Fitting an antibody to a Lactococcus helix-turn-helix protein

This site on a helix-turn-helix domain-containing protein from Lactococcus crowds acidic and basic side chains together with amides and aromatic rings. A binder has to cover the rings while finding partners for the polar groups that it takes out of water.

Target: MKKENIVNANNRELQNFREYKNYSRYEMATKLEFSKSMYEKIELGFRNPSYNFLLKLKESFPDFDINLLFS

Starting antibody Fv: VH: QVQLVESGPGLVQPSQSLSITCTVSGFSLTDYNVHWVRQSPGKGLEWLGVIDKDGYAKYNAAFISRLSITKDNSKSQVFFKMNSLQPNDTAVYYCDRDDTDRSITDYWGQGTLVTVSA VL: DVLMTQSPLSLPVSLGDQASISCRSSQTVQAKYGIIYLEWYLQKPGQSPKLLIYKGSKRDYGVPDRFSGSGSGTDFTLKISRVEAEDLGVYYCFQSKHLPPTFGGGTKLEIK

Here is the predicted structure of the unmutated complex.
Amino acid sequence: MKKENIVNANNRELQNFREYKNYSRYEMATKLEFSKSMYEKIELGFRNPSYNFLLKLKESFPDFDINLLFS
Amino acid sequence: QVQLVESGPGLVQPSQSLSITCTVSGFSLTDYNVHWVRQSPGKGLEWLGVIDKDGYAKYNAAFISRLSITKDNSKSQVFFKMNSLQPNDTAVYYCDRDDTDRSITDYWGQGTLVTVSA
Amino acid sequence: DVLMTQSPLSLPVSLGDQASISCRSSQTVQAKYGIIYLEWYLQKPGQSPKLLIYKGSKRDYGVPDRFSGSGSGTDFTLKISRVEAEDLGVYYCFQSKHLPPTFGGGTKLEIK
Repeated sequence: MKKENIVNANNRELQNFREYKNYSRYEMATKLEFSKSMYEKIELGFRNPSYNFLLKLKESFPDFDINLLFS
Repeated sequence: QVQLVESGPGLVQPSQSLSITCTVSGFSLTDYNVHWVRQSPGKGLEWLGVIDKDGYAKYNAAFISRLSITKDNSKSQVFFKMNSLQPNDTAVYYCDRDDTDRSITDYWGQGTLVTVSA
Repeated sequence: DVLMTQSPLSLPVSLGDQASISCRSSQTVQAKYGIIYLEWYLQKPGQSPKLLIYKGSKRDYGVPDRFSGSGSGTDFTLKISRVEAEDLGVYYCFQSKHLPPTFGGGTKLEIK
């Protein structure tokens, strides 16, 4: 059985931005060069964003306030 | 049709463990996350935790030390285990389907009453 | 944890009346780009809660248009334009922006 304490990752702001840009999760994942499954886990707070994810996010969407992920 | 059915022991002695099985139909556990919520007279509705499509779980910090959520996709079952029950854990326990675009609790089971004897 | 405060706790009405239920959150449940992570549920006697409104104002499937949700930030309202007997029960607001997601304490809609 797998049990992890995954807390503090509330990526509702990322979901909000994606919907504001009118992207599906698949389309967003594709733009960031991640799998849909990995993107979904990060957006839904089951995984923390990696350094590479943050770099790709900053590169692809400079209009997104990346600090929203760390509130 | 989407359905979730909780099956639990009904009565639990103090300090014992609670195990509840949520059996789902009308959707696949590989496609949807499942949440657990309880309802008690003292504290009302409380979110307890969630298990995702791949088996990763998140927990309410108040319960994480004594709560484990697991599942078996092939049996369409989600398992809820909570240790060290006390009388104030008496509640109706629900499992709920997560639709990430509408509501994280869009379909609720009927609930199962768990009473912890004094 | 984000505290969700509902008022009134009990709302006696006559059938056909308008009803208005308030929910206030201790932190904003609206994200920067406008999505409101606020839901309304109805729990009829002997039943589990059932989703009525999501994203602050969107009616779920099969929910009559006499139900409307409004508000923003921390201050939200559910209105029922003409109360019917099937509307009686306990109404809950719910936020899912912050972990843990939290429910309000409930508002009981009942006949005078």

Nothing here is measured in a lab: every structure and outcome is a computed prediction. Antibody residues are marked HC (heavy chain) or LC (light chain), and unmarked residues are the target's. Numbering is sequential along each chain.

1. What happens with HC T100->D, LC K32->I, LC Y33->N and LC Y37->R? HC T100 contacts Q15, R25 and L44. In CDR-L1, LC K32 meets E13, N16 and L68, LC Y33 lies against N16, F17 and Y20, and LC Y37 hydrogen-bonds to R12 and Q15. Result: The candidate ranks far below the start. No reliable pose emerges, so contacts cannot explain the loss.

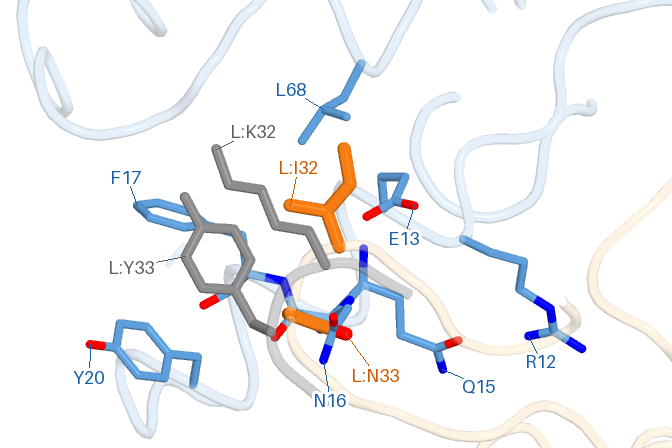
LC Y33->N and LC K32->I on the earlier pose near N16, F17 and Y20, with old side chains gray, new ones orange and target residues blue. Throughout, dashed lines are the polar contacts of just the one model drawn; the description keeps to bonds found in a majority of the models.

2. What does LC I35->E do in CDR-L1, where isoleucine rests against N16 and E19? Result: It ranks higher and becomes the running best. Glutamate keeps the N16 contact but sits near the like-charged E19. Elsewhere, LC Y33 gains F64 and LC L99 gains A9, while LC Y37 loses hydrogen bonds. The added packing may explain more than the glutamate's own contacts do.

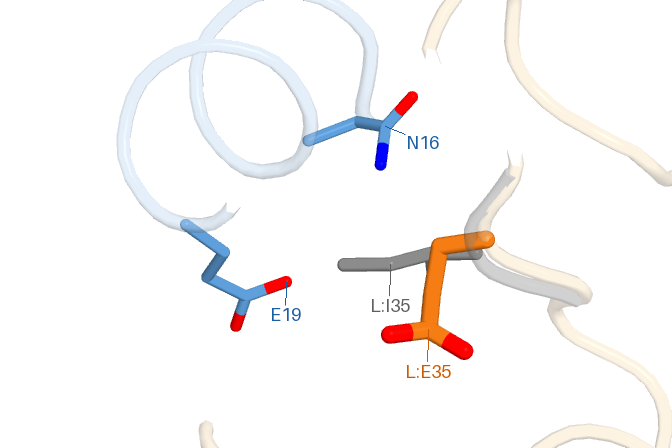
LC I35->E beside N16 and E19.

3. How do HC A57->T and LC K32->T fare? The CDR-H2 alanine has no steady contact, while the lysine touches L68 and bonds through its backbone to E13. Result: The pair scores above the running best and is carried forward. LC T32 adds a side-chain hydrogen bond to E13, and HC T57 grazes K3, E4 and F46. Neither edit can be credited alone.

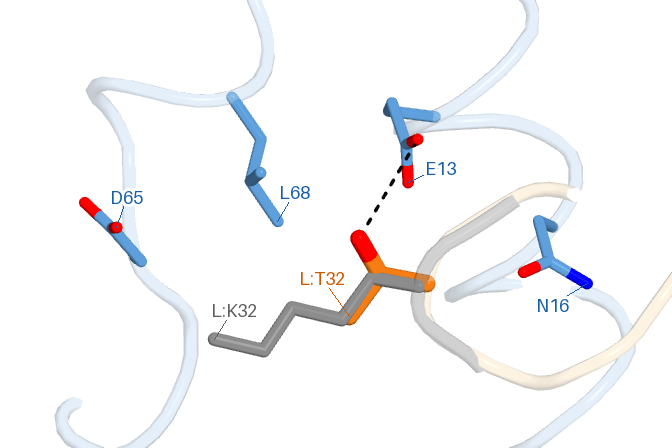
LC K32->T near E13, N16 and L68.

4. What about LC S96->T in CDR-L3, where both backbone and side chain hydrogen-bond to R12? Result: The edit is predicted to be harmless, but is not kept. Both bonds persist, probably because threonine also offers a hydroxyl.

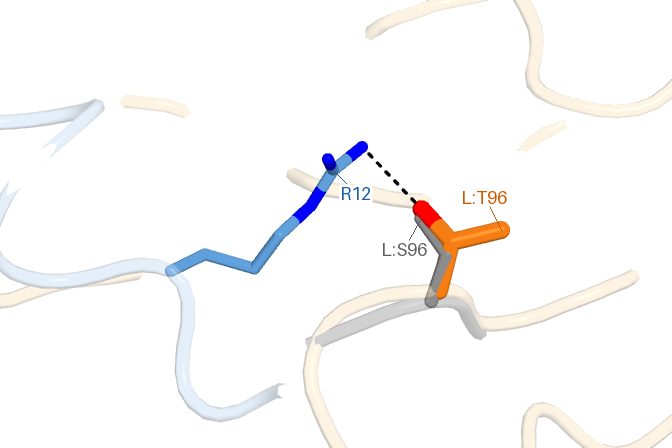
LC S96->T beside R12.

5. What follows from HC D101->N, at a CDR-H3 aspartate that pairs with R25 but lies near E19? Result: It ranks about level, leaving the running best unchanged. Asparagine hydrogen-bonds to R25, so losing an attraction and a repulsion together may cancel out. The bond from HC Y56 to R47 also disappears.

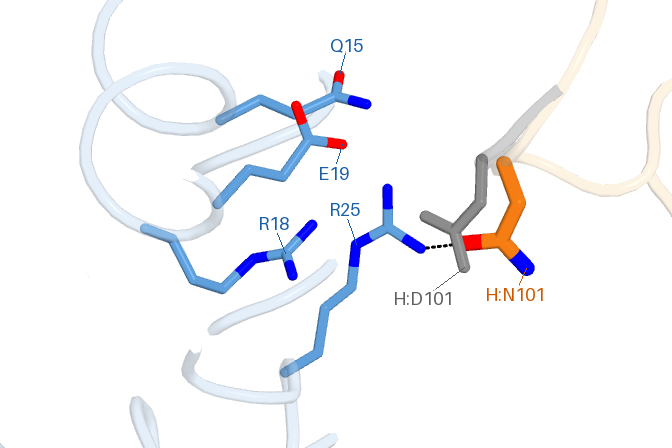
HC D101->N near E19 and R25.

6. How do HC Y59->T, HC D101->G, LC A31->M and LC Y33->G combine? The first three positions contact K3, R25 and N16 respectively, and LC Y33 nestles among N16, F17, Y20 and F64. Result: This candidate ranks far worse and cannot be placed reliably. Stripping the ring from an aromatic cluster is one plausible cause.

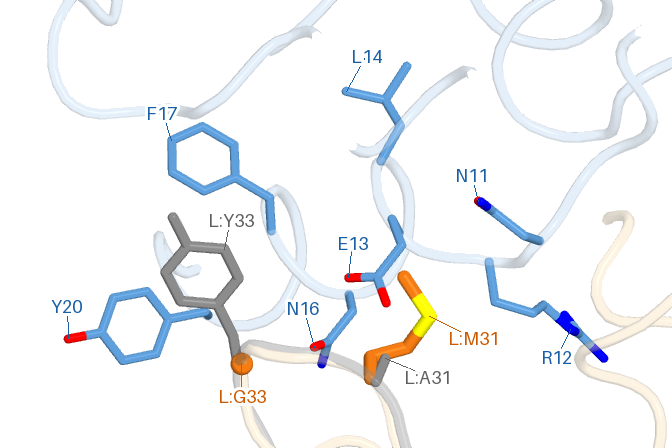
LC Y33->G and LC A31->M on the earlier pose near N16, F17 and Y20.

7. Does LC T32->H matter, given that threonine hydrogen-bonds to E13 and touches L68? Result: The ranking hardly moves, and threonine stays. Histidine retains the backbone bond and the L68 contact, while LC Y37 gains a bond to E19. The side-chain bond to E13 appears dispensable.

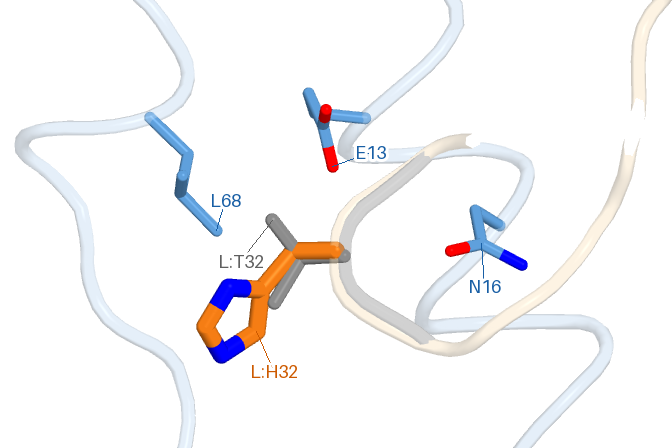
LC T32->H near E13, N16 and L68.

8. What comes of HC N33->H, LC Y37->P, LC S96->T and LC L99->I? HC N33 brushes L44 and F46, LC Y37 and LC S96 engage R12, and LC L99 touches A9. Result: The set scores far below the running best. Histidine reaches F46, proline still meets R12 and isoleucine keeps A9, but LC T96 lacks the backbone bond to R12. Since that threonine is harmless alone, the other edits are suspect, perhaps through proline distorting the backbone.

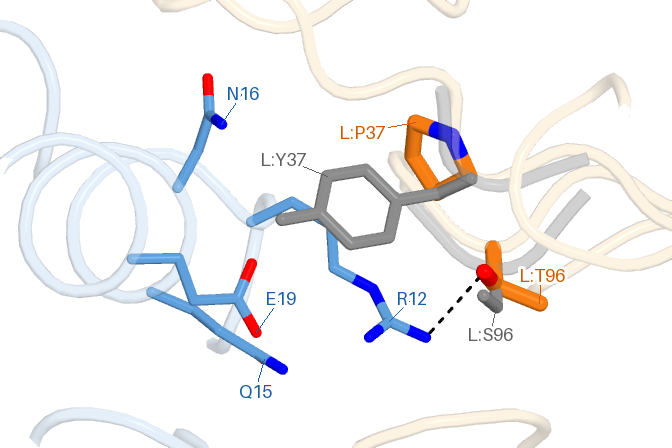
LC Y37->P and LC S96->T near R12 and Q15.

9. Where do HC Y56->F and HC T57->S lead? The CDR-H2 tyrosine lies against K41, F46 and R47 and hydrogen-bonds to R47, while the threonine skims K3, E4 and F46. Result: The pair ranks lower. Phenylalanine keeps K41 and F46 but loses R47 entirely, and serine only grazes F46. A polar partner for R47 may matter, though the edits are not separated.

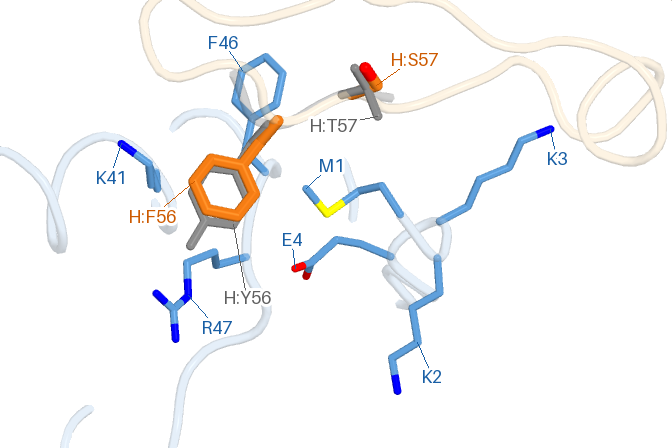
HC Y56->F and HC T57->S near K41, F46 and R47.

10. What is the effect of HC D52->H, HC Y59->W, HC I104->Y and LC A31->S? In order, the old residues touch F46, K3, R12 (faintly) and N16. Result: Together they rank far lower. Histidine spans K41 and F46, tryptophan and serine keep their partners, and HC Y104 finds none. HC D54 loses its packing against K41, hinting at crowding by histidine, but the contacts do not clearly explain so large a fall.

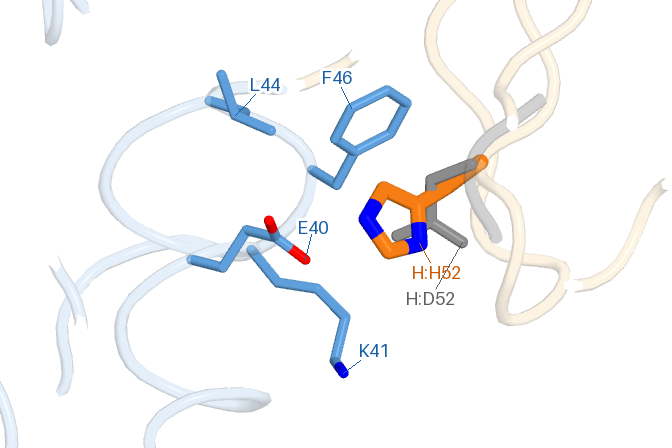
HC D52->H near E40, K41 and F46.

11. How does the design respond to HC T100->Q, LC T32->L, LC Y33->M and LC E35->Y? HC T100 reaches Q15, R25 and L44, LC T32 meets E13 and L68, LC Y33 occupies the aromatic cluster, and LC E35 neighbors E19. Result: The combination is predicted to be very harmful. Glutamine makes only a backbone bond to R25, leucine loses L68 and methionine misses F64. These losses probably outweigh the new tyrosine's packing against N16 and E19.

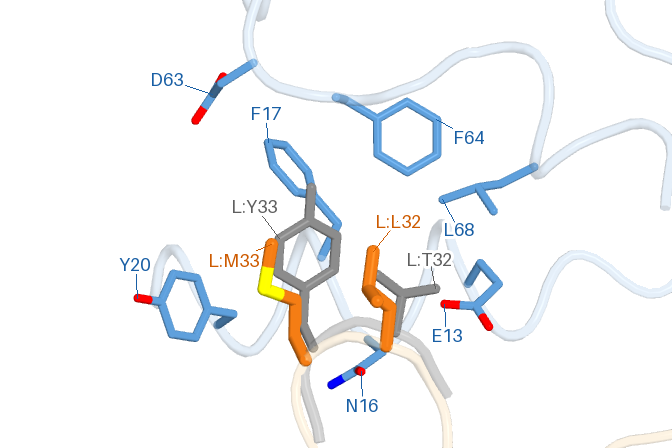
LC Y33->M and LC T32->L near F17, Y20, F64 and L68.

12. What if HC V50->I, HC D101->N, LC Y37->W and LC S96->W come together? The valine touches F46, the aspartate pairs with R25, and both light-chain residues contact R12. Result: A far lower ranking follows. Both tryptophans lie against R12, but the serine's hydrogen bonds are gone, and asparagine scarcely reaches R25. Isoleucine keeps F46, which HC D52 and HC Y56 lose. Bulk around R12 may be shifting the interface.

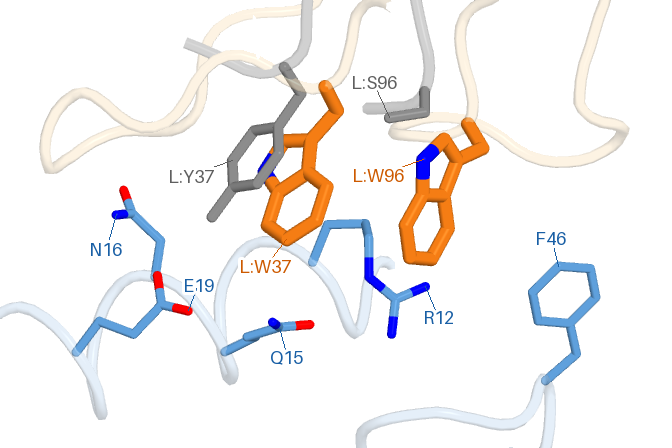
LC Y37->W and LC S96->W near R12 and Q15.

13. What do HC Y56->D and LC K97->Y bring? The tyrosine covers K41, F46 and R47, while the CDR-L3 lysine contacts N11 and R12 and forms a salt bridge with E13. Result: The candidate roughly ties with the running best and is not adopted. Aspartate bridges to K41 and R47, and HC D52 also pairs with K41. LC Y97 hydrogen-bonds to N10 and E13. The new salt bridges may offset the one surrendered.

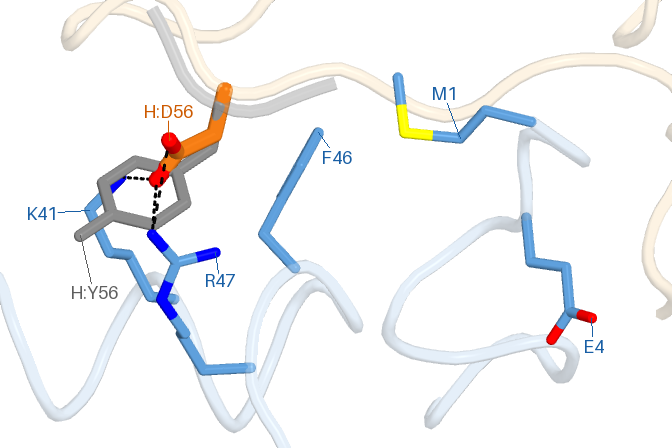
HC Y56->D near K41, F46 and R47.

14. How about HC V50->L, HC T100->Q, HC D101->L and LC Y33->F? The valine meets F46, both CDR-H3 residues engage R25, HC T100 also reaches Q15 and L44, and the tyrosine sits in the aromatic cluster. Result: These edits rank far worse. HC L50 and LC F33 preserve their predecessors' contacts. Glutamine keeps only R25 and HC L101 has no steady partner, which makes CDR-H3 the likelier source of the loss.

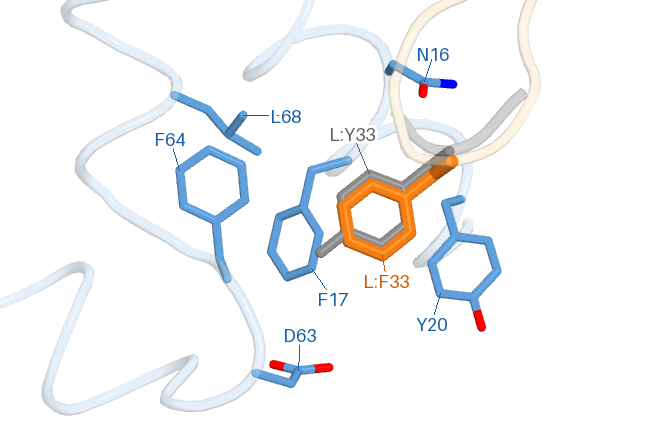
LC Y33->F near F17, Y20 and F64.

15. What happens under HC D54->G, LC T32->I, LC Y33->M and LC S96->R? The aspartate engages S37 and K41, the threonine E13 and L68, the tyrosine the aromatic cluster, and the serine R12. Result: The candidate scores far below the running best. Glycine gives up the K41 salt bridge, isoleucine still meets E13 and L68, methionine misses F64, and arginine puts positive charge beside R12. HC K53 also loses E40, so poorer charge matching probably contributes.

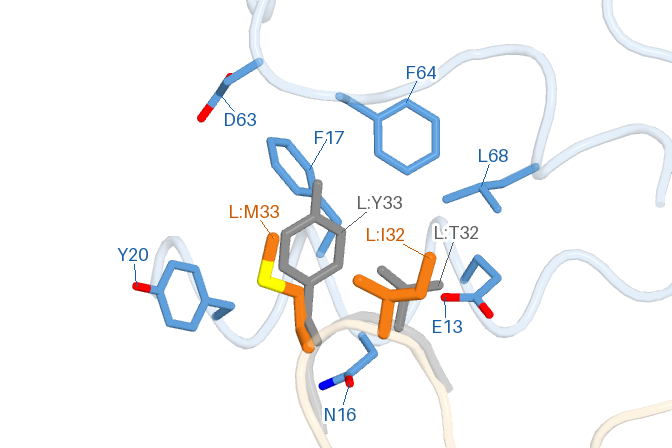
LC Y33->M and LC T32->I near E13, F17, Y20 and F64.

16. How do HC Y56->D, LC E35->T, LC K55->R and LC S96->T fare together? The tyrosine contacts K41, F46 and R47, the glutamate lies near E19, the CDR-L2 lysine pairs with E19, and the serine bonds to R12. Result: This set ranks higher and becomes the running best. Aspartate again bridges to K41 and R47, and LC T35 hydrogen-bonds to N16 without repelling E19. Arginine keeps the E19 salt bridge despite nearing R12, and LC T96 keeps both bonds. Better charge matching, with LC K97 retained, is a plausible reason, though no single edit is isolated as the cause.

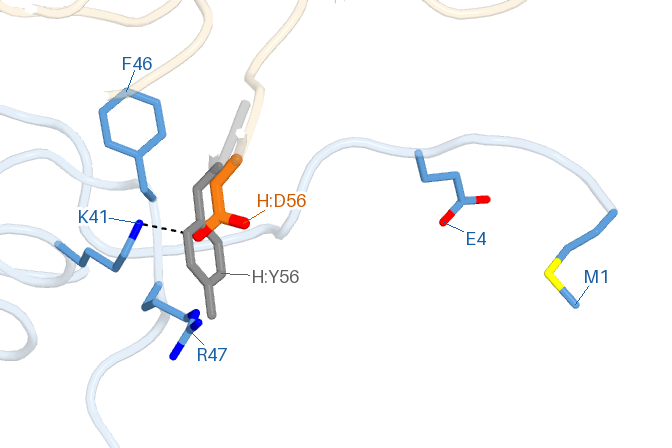
HC Y56->D beside K41, F46 and R47.

Candidate 16 is the overall best, ranking far above the start with a confidently predicted interface. Relative to the start, it carries HC Y56->D, HC A57->T, LC K32->T, LC I35->T, LC K55->R and LC S96->T.

Final design: VH: QVQLVESGPGLVQPSQSLSITCTVSGFSLTDYNVHWVRQSPGKGLEWLGVIDKDGDTKYNAAFISRLSITKDNSKSQVFFKMNSLQPNDTAVYYCDRDDTDRSITDYWGQGTLVTVSA VL: DVLMTQSPLSLPVSLGDQASISCRSSQTVQATYGTIYLEWYLQKPGQSPKLLIYRGSKRDYGVPDRFSGSGSGTDFTLKISRVEAEDLGVYYCFQTKHLPPTFGGGTKLEIK

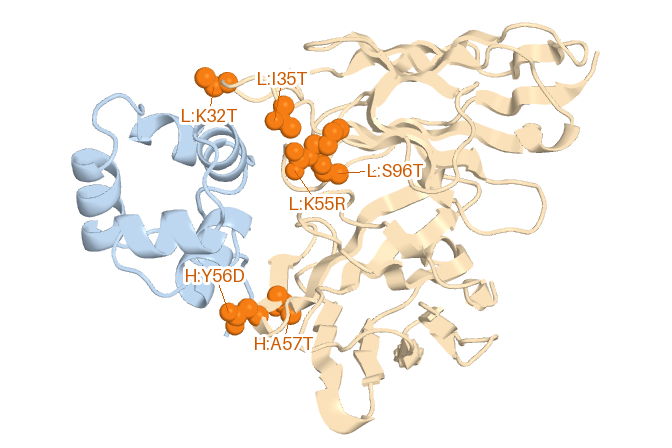
The final complex, with the target pale blue, the binder pale orange and side chains that differ from the start as orange spheres.

What does this target want from a binder? Around K41 and R47, the predictions favor aspartates at HC 52, HC 54 and HC 56, with HC V50 and HC K58 helping to cover F46. The target's acids take basic partners: HC K53 for E40, LC R55 for E19 and LC K97 for E13. A small hydroxyl side chain suits LC 96 beside R12, and threonine fits LC 35 beside N16. LC 32 accepts threonine or histidine, and HC 101 accepts aspartate or asparagine opposite R25.

The predictions also favor keeping an aromatic ring at LC 33 against F17, Y20 and F64, tyrosine at LC 37, and threonine at HC 100. They disfavor bulk or positive charge at LC 96, and a residue at HC 56 that loses touch with R47. These preferences are inferred from grouped edits, so each is less certain than the overall pattern of keeping the aromatic packing and giving charged groups suitable partners.